The target is a protein from Deferribacter that contains an integrase SAM-like N-terminal domain, and the sequence used here may be only one domain of it.

Target sequence: MGLYEQFTRQYDITGSNSTVKQNERFLKKYFFPYLEEKFKLKDITKLNQNMLNSFYHHILKLVRKGEMKKSSGKKCLYAVKKFIRVFNRMHRTDLTEYNVPAFLATVEGKKNIKVTEEEYKNIKKWRELNNGKVPSPDEINK

Starting binder, a 76-residue minibinder: SLEEFFEEAMNIVQKYGNEKAVFKAFKIMLILDDLEDQGEEKLAENIADEIIEMLKENKDQIEKILSHILKMLESN

Predicted complex (target, then binder):
């Protein structure tokens, strides 16, 4: 039995018919297939934070690359956020719910940032000069 | 791989950081993903390695590390 079928049998999703159907479509089309393909997840109750972080990153990448519309990514992550809330209540877990406003800020952030060997060398020099210790915020601003 | 480095880093950030640190980690991940897409996979992995080592050694300063790294990557 696939994850979507487990979801429909075990979870009571209430709300307006259009909202429930739209959220369900995103879980069926994107979320559950990703978990099954990426993590070979066979038991929905074994969902963990790492899988959720992986999916969030996956959607970020698709939207940033233009392979998925920003509005679709927003709706998808909102659907999964609602699912996480129900999951936590049913299973008495504390998985972190998605921050959808932060998703929007992240995908709208600076693009075409030029990163070269110079940035790598600066990062490495920063770590080496501090003997593996990061300076305090006051020291960084000096 | 870059995915393995991101998974390990996010485990540390989730455990020892805060919500702002998680947000900054995702921003850094997108920058490194862009490098990989540009054919600079080795550069992206080298940067990821430095970040992971700093996180492991400074678990009490996760957000500070990620903030500074992000500023360094964004400063051109």
């Amino acid at each position: 039995m696939g994850l979507y079928e487990q979801f429909t049998r075990q979870y009571d999703i209430t709300g307006s018919n259009s909202t429930v159907k739209q959220n369900e479509r995103f879980l069926k089309k994107y979320f559950f297939p990703y978990l099954e393909e990426k993590f070979k997840l066979k038991d929905i109750t074994k969902l963990n934070q790492n899988m959720l972080n992986s999916f969030y990153h996956h959607i970020l990448k698709l939207v940033r690359k233009g392979e998925m519309k920003k509005s679709s990514g927003k709706k998808c992550l909102y659907a999964v956020k609602k699912f996480i809330r129900v999951f936590n209540r049913m299973h008495r877990t504390d998985l972190t719910e998605y921050n959808v406003p932060a998703f929007l800020a992240t995908v709208e952030g600076k693009k075409n940032i030029k990163v070269t060997e110079e940035e790598y060398k600066n990062i490495k020099k920063w770590r080496e000069l501090n003997n593996g210790k990061v300076p305090s915020p006051d020291e960084i601003n000096k | 791989s870059l995915e393995e480095f991101f998974e390990e880093a996010m485990n540390i950030v989730q455990k020892y950081g805060n919500e702002k640190a998680v947000f900054k980690a995702f921003k850094i991940m997108l920058i490194l993903d862009d490098l990989e897409d540009q054919g600079e996979e080795k550069l992206a992995e080298n940067i990821a390695d430095e970040i992971i080592e700093m996180l492991k050694e400074n678990k009490d300063q996760i957000e500070k590390i990620l903030s500074h790294i992000l500023k360094m990557l964004e400063s051109n």

The site was largely helical and had two parts. The binder's first and second helices lay against a face that included target Asn53, His57, Leu60 and Arg64. Its third and fourth helices mainly met the stretch from target Ile113 to Val134. All structures and outcomes below come from computation and remain unverified by experiment. Changes always refer to binder residues.

## Variant 1: positions 50, 53 and 65

With Glu50→Arg/Glu53→Tyr/Ile65→Phe, the modelled interface deteriorated sharply from the starting design, and the binder could not be placed reliably. Glu50 had formed a salt bridge with target Arg127, Glu53 had rested against the same arginine, and Ile65 had touched target Val134. An arginine at 50 would bring positive charge next to target Lys124 and Arg127, so repulsion is plausible, although no change was tested separately here.

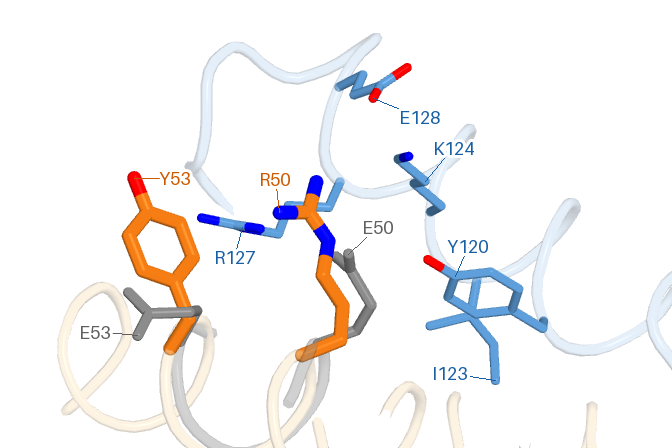
Glu50→Arg/Glu53→Tyr laid onto the earlier pose, with old side chains in gray, new ones in orange, and target residues including Tyr120, Lys124 and Arg127 in blue. Here and below, any dashes link polar atoms that lie close in one sampled model; the text goes by what most predictions agree on, which may be fewer bonds.

## Variant 2: position 65

Ile65→Met left the modelled interface about the same. The flexible methionine kept the contact with target Val134 and also reached Trp126. Elsewhere, binder Glu34's future position, then Asp34, gained a hydrogen bond to the backbone of target Asn112, while binder Leu30 and Ile69 lost contact with target Thr106 and Ile123, respectively. The gains and losses may have cancelled, and the starting design stayed in place.

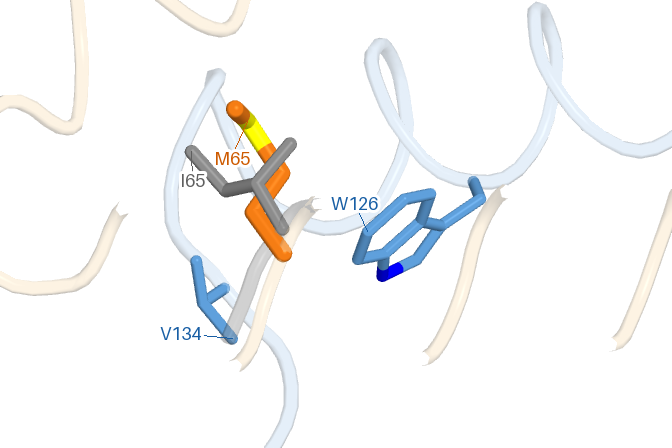
Ile65→Met with target Trp126 and Val134.

## Variant 3: positions 3, 57 and 65

Glu3→Arg/Glu57→Asp/Ile65→Arg made the modelled interface deteriorate severely, leaving no dependable binding arrangement. Glu3 had paired with target Lys38, and Glu57 with target Arg127. The changes reversed the first charge, shortened the second acid's reach and put a charged group by the nonpolar target Val134. Any of these could have contributed.

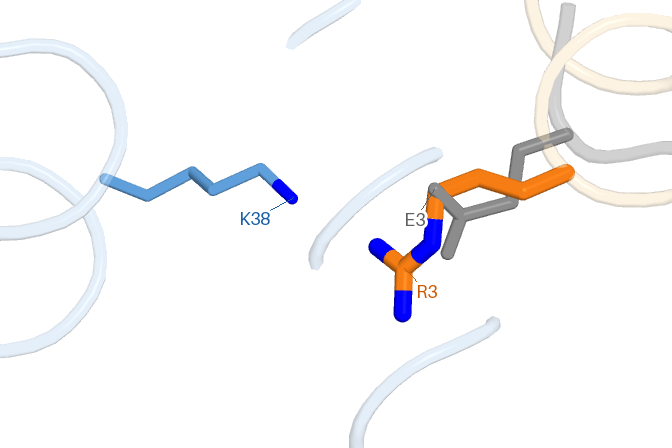
Glu3→Arg with target Lys38.

## Variant 4: position 65

Ile65→Tyr alone caused a large deterioration of the modelled interface, and the binder's position became uncertain. Since methionine had been tolerated, the space beside target Val134 probably accommodates a flexible nonpolar chain more readily than a rigid ring bearing a hydroxyl.

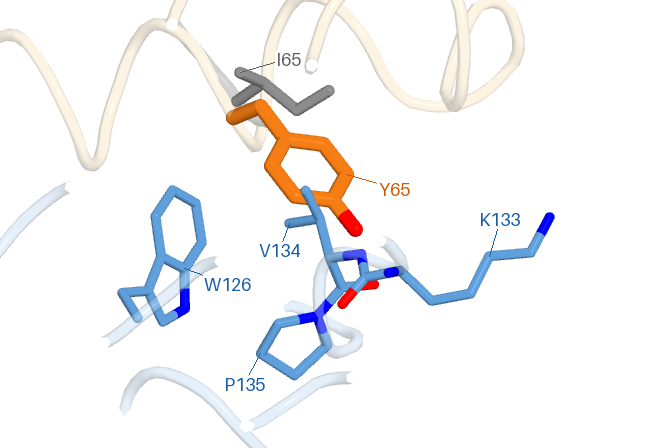
Ile65→Tyr laid onto the earlier pose, near target Trp126, Lys133, Val134 and Pro135.

## Variant 5: positions 46, 57 and 58

After Asn46→Pro/Glu57→Ala/Asn58→Ser, the modelled interface deteriorated greatly and no credible complex emerged. Asn46 had lain against target Tyr120, and proline at this point could distort the third helix. Alanine could not replace the salt bridge from Glu57 to target Arg127, and serine may have been too short to copy the hydrogen bond from Asn58 to the backbone of target Gly132. Their separate costs are unknown.

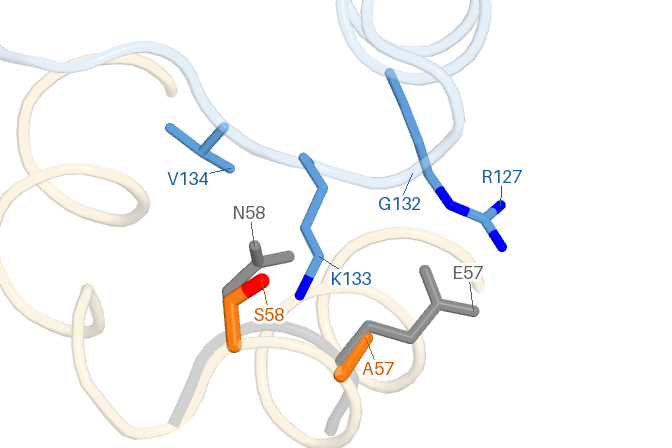
Glu57→Ala/Asn58→Ser laid onto the earlier pose, near target Arg127, Gly132, Lys133 and Val134.

## Variant 6: positions 30 and 43

Leu30→Lys/Leu43→Phe brought a steep deterioration of the modelled interface, with no trustworthy placement of the binder. Leu30 had nestled among target Leu60, Arg64 and Thr106, where a lysine would add positive charge to an already basic area. Leu43 had fitted against target Thr116, Glu117 and Tyr120, which a phenyl ring might crowd. Either change could have been responsible.

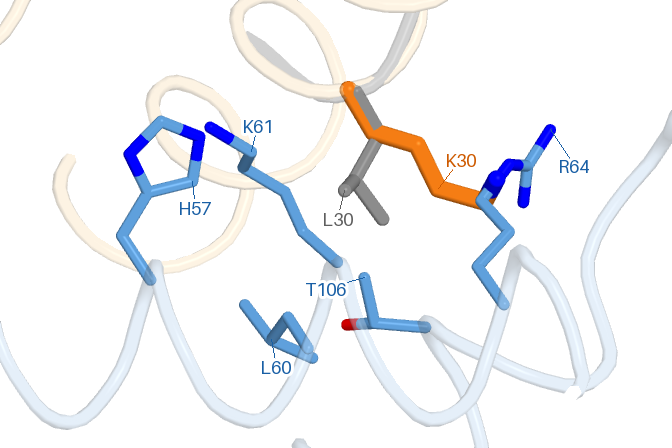
Leu30→Lys laid onto the earlier pose, among target His57, Leu60, Lys61, Arg64 and Thr106.

## Variant 7: position 65

With Ile65→Val, the modelled interface was essentially unchanged. The smaller side chain still touched target Val134. Binder Ile69 lost contact with target Ile123 and Trp126, while binder Asp34, Glu57 and Asn58 picked up contacts with target Asn112, Gly132 and Lys133, respectively. Position 65 appeared to allow some variety among aliphatic residues, but the starting design remained the best design so far.

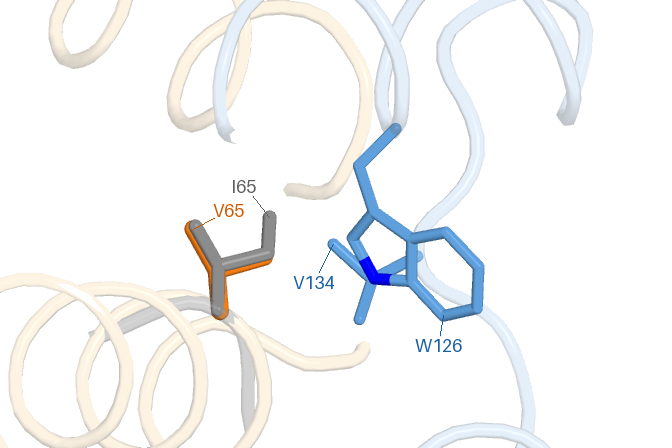
Ile65→Val with target Trp126 and Val134.

## Variant 8: positions 50 and 76

The modelled interface deteriorated substantially with Glu50→Ile/Asn76→Gln. Isoleucine still lay against target Tyr120, Ile123, Lys124 and Arg127, but could form no salt bridge with the arginine. Asn76 had hydrogen-bonded to the backbone of target Lys114, whereas the longer glutamine only grazed that area. The loss of these polar interactions probably mattered, though their shares could not be separated.

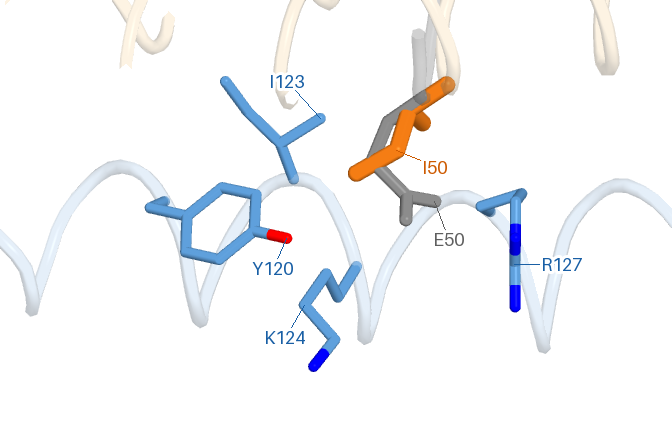
Glu50→Ile with target Tyr120, Ile123, Lys124 and Arg127.

## Variant 9: position 35

Leu35→Val was enough to make the modelled interface deteriorate badly, and the complex could no longer be predicted with confidence. Leu35 had made a nonpolar contact with target Val115. Valine is shorter, branches closer to the backbone and is less favorable in helices, so it may have impaired either the local fit or the second helix itself.

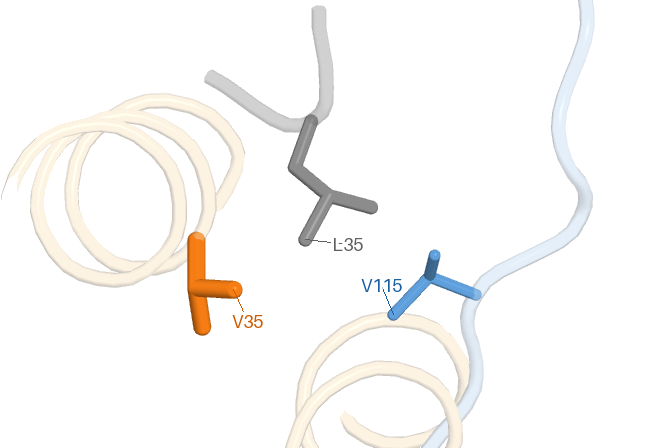
Leu35→Val laid onto the earlier pose, beside target Val115.

## Variant 10: position 43

Leu43→Ile led to a major deterioration of the modelled interface. Leucine had touched target Thr116, Glu117 and Tyr120, but isoleucine retained only Thr116, and binder Asn76 lost its hold on target Lys114. New contacts, including a hydrogen bond from binder His68 to target Trp126, did not compensate. Because the two residues are isomers, shape seems to have mattered here beyond size or hydrophobicity.

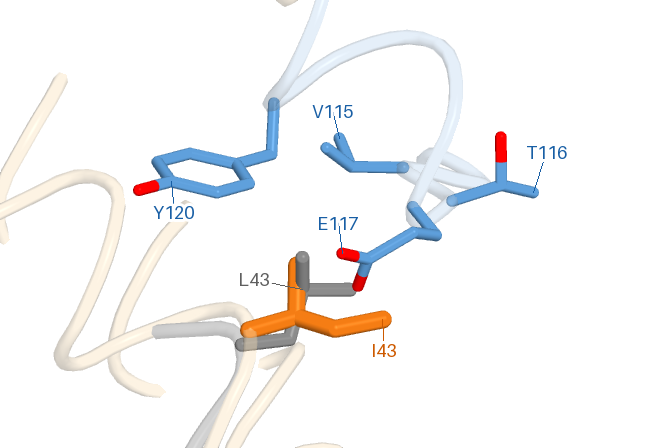
Leu43→Ile with target Val115, Thr116, Glu117 and Tyr120.

## Variant 11: positions 35, 57 and 73

Under Leu35→Val/Glu57→Gln/Leu73→Tyr, the modelled interface deteriorated drastically and the binder found no well-defined position. Glutamine removed the charge that had paired with target Arg127, and tyrosine added bulk where Leu73 had met target Val115 and Ile123. Leu35→Val had already been damaging alone, so little could be inferred about the other changes.

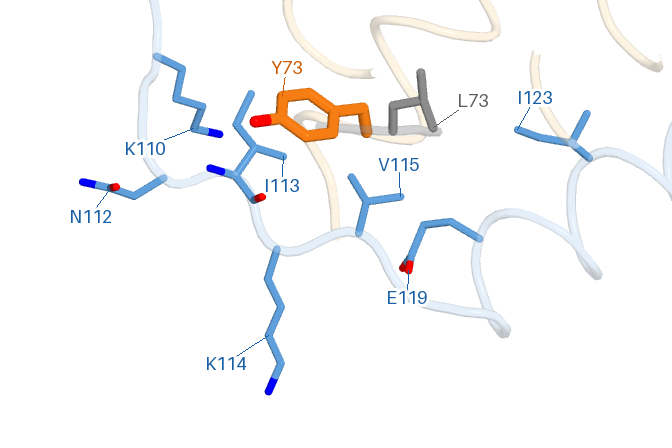
Leu73→Tyr laid onto the earlier pose, near target Ile113, Val115, Glu119 and Ile123.

## Variant 12: position 43

For Leu43→Pro, the modelled interface deteriorated heavily, and no reliable complex was obtained. Proline lacks the reach that had let leucine span target Thr116, Glu117 and Tyr120, and it may also have disturbed the third helix. As with isoleucine, the result suggested a need for leucine's particular shape.

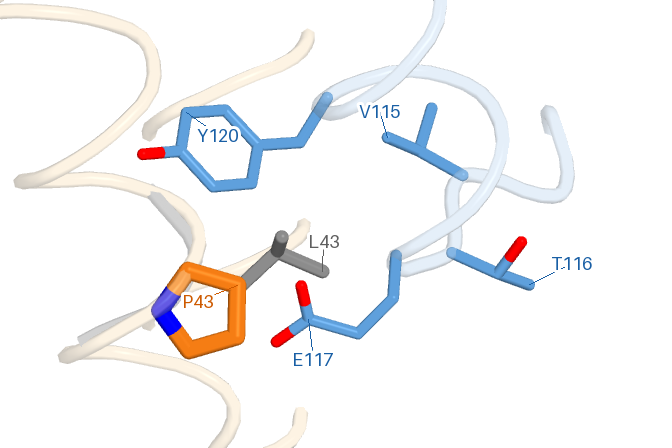
Leu43→Pro laid onto the earlier pose, near target Thr116, Glu117 and Tyr120.

## Variant 13: positions 14 and 27

With Gln14→Asn/Lys27→Glu, the modelled interface improved. Asparagine preserved the contact with target Gln49 and the hydrogen bond to Asn53, and residue 27 only brushed target Thr106 before and after. Binder Gln61 gained contact with target Val134, while binder Leu30 lost target Thr106. These small shifts did not explain the gain, although a more negative binder might suit this basic site. Both changes were carried forward into a new best design so far.

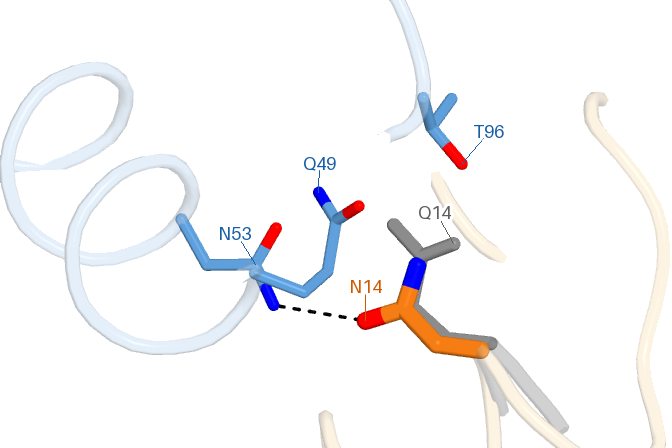
Gln14→Asn with target Gln49, Asn53 and Thr96.

## Variant 14: positions 43 and 76

Leu43→Phe/Asn76→Gly made the modelled interface deteriorate far below the new best design so far, leaving the binder's placement in doubt. Glycine had no side chain to maintain the hydrogen bond that Asn76 was by then making to target Glu119. Phenylalanine again displaced the leucine beside target Thr116, Glu117 and Tyr120. This fitted the apparent sensitivity of position 43, without isolating it.

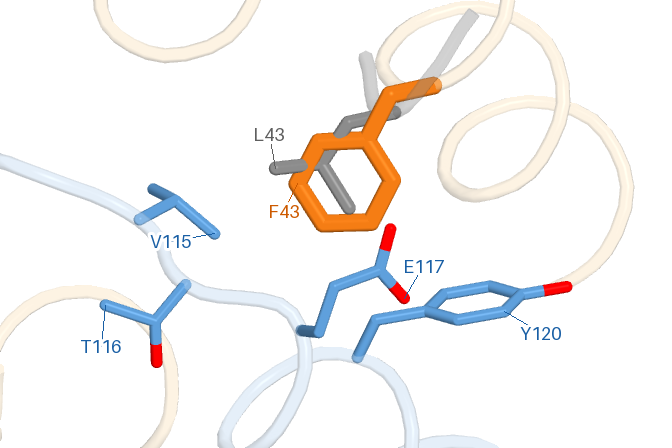
Leu43→Phe with target Val115, Thr116, Glu117 and Tyr120.

## Variant 15: positions 27 and 35

A pronounced deterioration of the modelled interface followed Glu27→Leu/Leu35→Val. Glu27 had skimmed target Thr106, while Leu27 made no lasting contact. Val35 still reached target Val115, but the hydrogen bonds from binder Glu7 to target Asn50 and from binder Glu19 to target Asn99 disappeared. Merely touching Val115 was therefore not enough. Valine may have altered how the helices sat, and losing the charge at 27 may also have contributed.

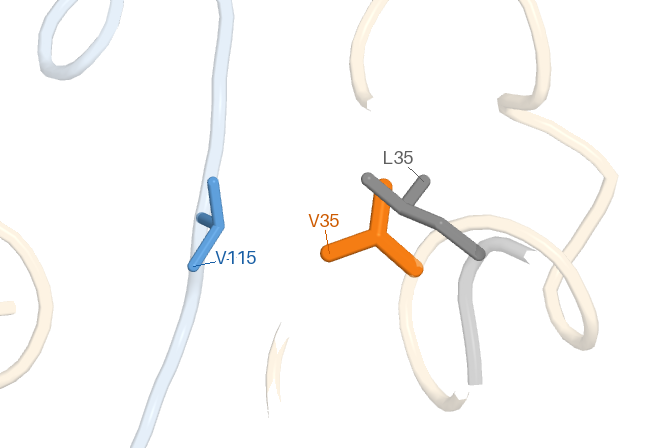
Leu35→Val with target Val115.

## Variant 16: position 23

Phe23→Glu improved the modelled interface. Phenylalanine had covered target Ala102, Ala105 and Thr106. Glutamate kept only Ala102 of these but added a hydrogen bond to target Asn99, while binder Asn58 lost its bond to the backbone of target Gly132. The large nonpolar ring was evidently dispensable, and the polar contact or the extra negative charge may have helped. This variant became the best design so far.

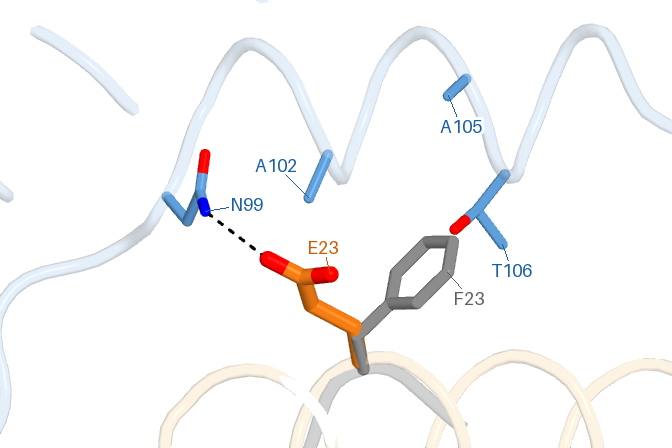
Phe23→Glu with target Asn99, Ala102, Ala105 and Thr106.

## Variant 17: positions 5, 34 and 46

The modelled interface improved with Phe5→Met/Asp34→Glu/Asn46→Asp. Residue 5 had no persistent target contact in either form, Glu34 kept the salt bridge to target Arg64, and Asp46 stayed against target Tyr120. Binder Asn58 regained its bond to the backbone of target Gly132, and binder His68 gained contact with target Ile140. A longer acid at 34 or added charge at 46 might have helped, but no single change could be credited. All three were carried forward.

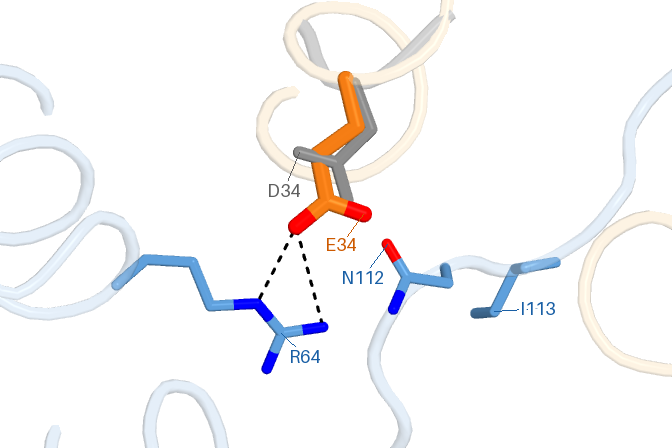
Asp34→Glu with target Arg64, Asn112 and Ile113.

## Variant 18: positions 23, 65 and 73

Glu23→Ile/Ile65→Leu/Leu73→Tyr caused the modelled interface to deteriorate considerably. Each new residue kept its predecessor's target partners: Ala102 for position 23, Trp126 and Val134 for 65, and Val115 and Ile123 for 73. However, binder Ile69 lost target Ile123 and Trp126, while binder Asn76 gained contact with target Glu119. Ile69 had lost the same contacts harmlessly in variant 7, so the contacts did not explain the result. The lost charge at 23 and the extra bulk at 73 were both possible causes.

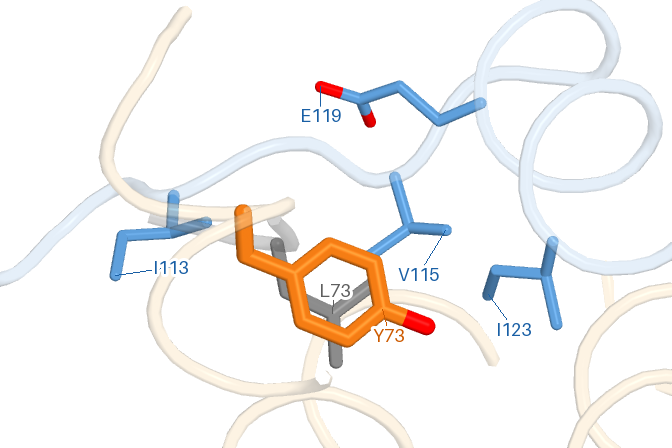
Leu73→Tyr with target Ile113, Val115, Glu119 and Ile123.

## The resulting design

Variant 17 was the best design overall, carrying Phe5→Met/Gln14→Asn/Phe23→Glu/Lys27→Glu/Asp34→Glu/Asn46→Asp. Its modelled interface was confidently predicted and greatly improved over the start.

Final sequence: SLEEMFEEAMNIVNKYGNEKAVEKAFEIMLILDELEDQGEEKLAEDIADEIIEMLKENKDQIEKILSHILKMLESN

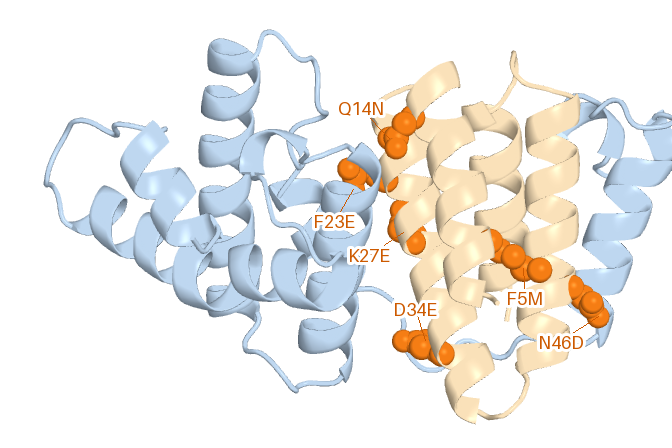
The whole final complex, with the target in pale blue, the binder in pale orange and the side chains that differ from the start as orange spheres.

## What the predictions favor

The predictions favored a binder with well-fitted nonpolar contacts surrounded by acids. The clearest requirements were leucine at 35, against target Val115, and leucine at 43, against target Thr116, Glu117 and Tyr120. Position 65, beside target Trp126 and Val134, accepted isoleucine, methionine or valine. Binder Phe26 also lay against target Tyr56, His57 and Leu60, and binder Met54, Ile69 and Met72 against target Trp126, although these positions were never varied.

Binder Glu3, Glu34 and Asp37 paired with target Lys38, Arg64 and Lys65, respectively, and binder Glu50 and Glu57 with target Arg127. Binder Asn58 and Asn76 hydrogen-bonded to the backbone of target loops. Every improvement added negative charge, but only the glutamate at 23 was shown to help on its own.

The predictions argued most directly against valine at 35, isoleucine or proline at 43, and tyrosine at 65. On weaker evidence from combined changes, they also disfavored phenylalanine at 43, tyrosine at 73, removing the acids that face target Arg127, and placing positive charge beside the target's lysines and arginines.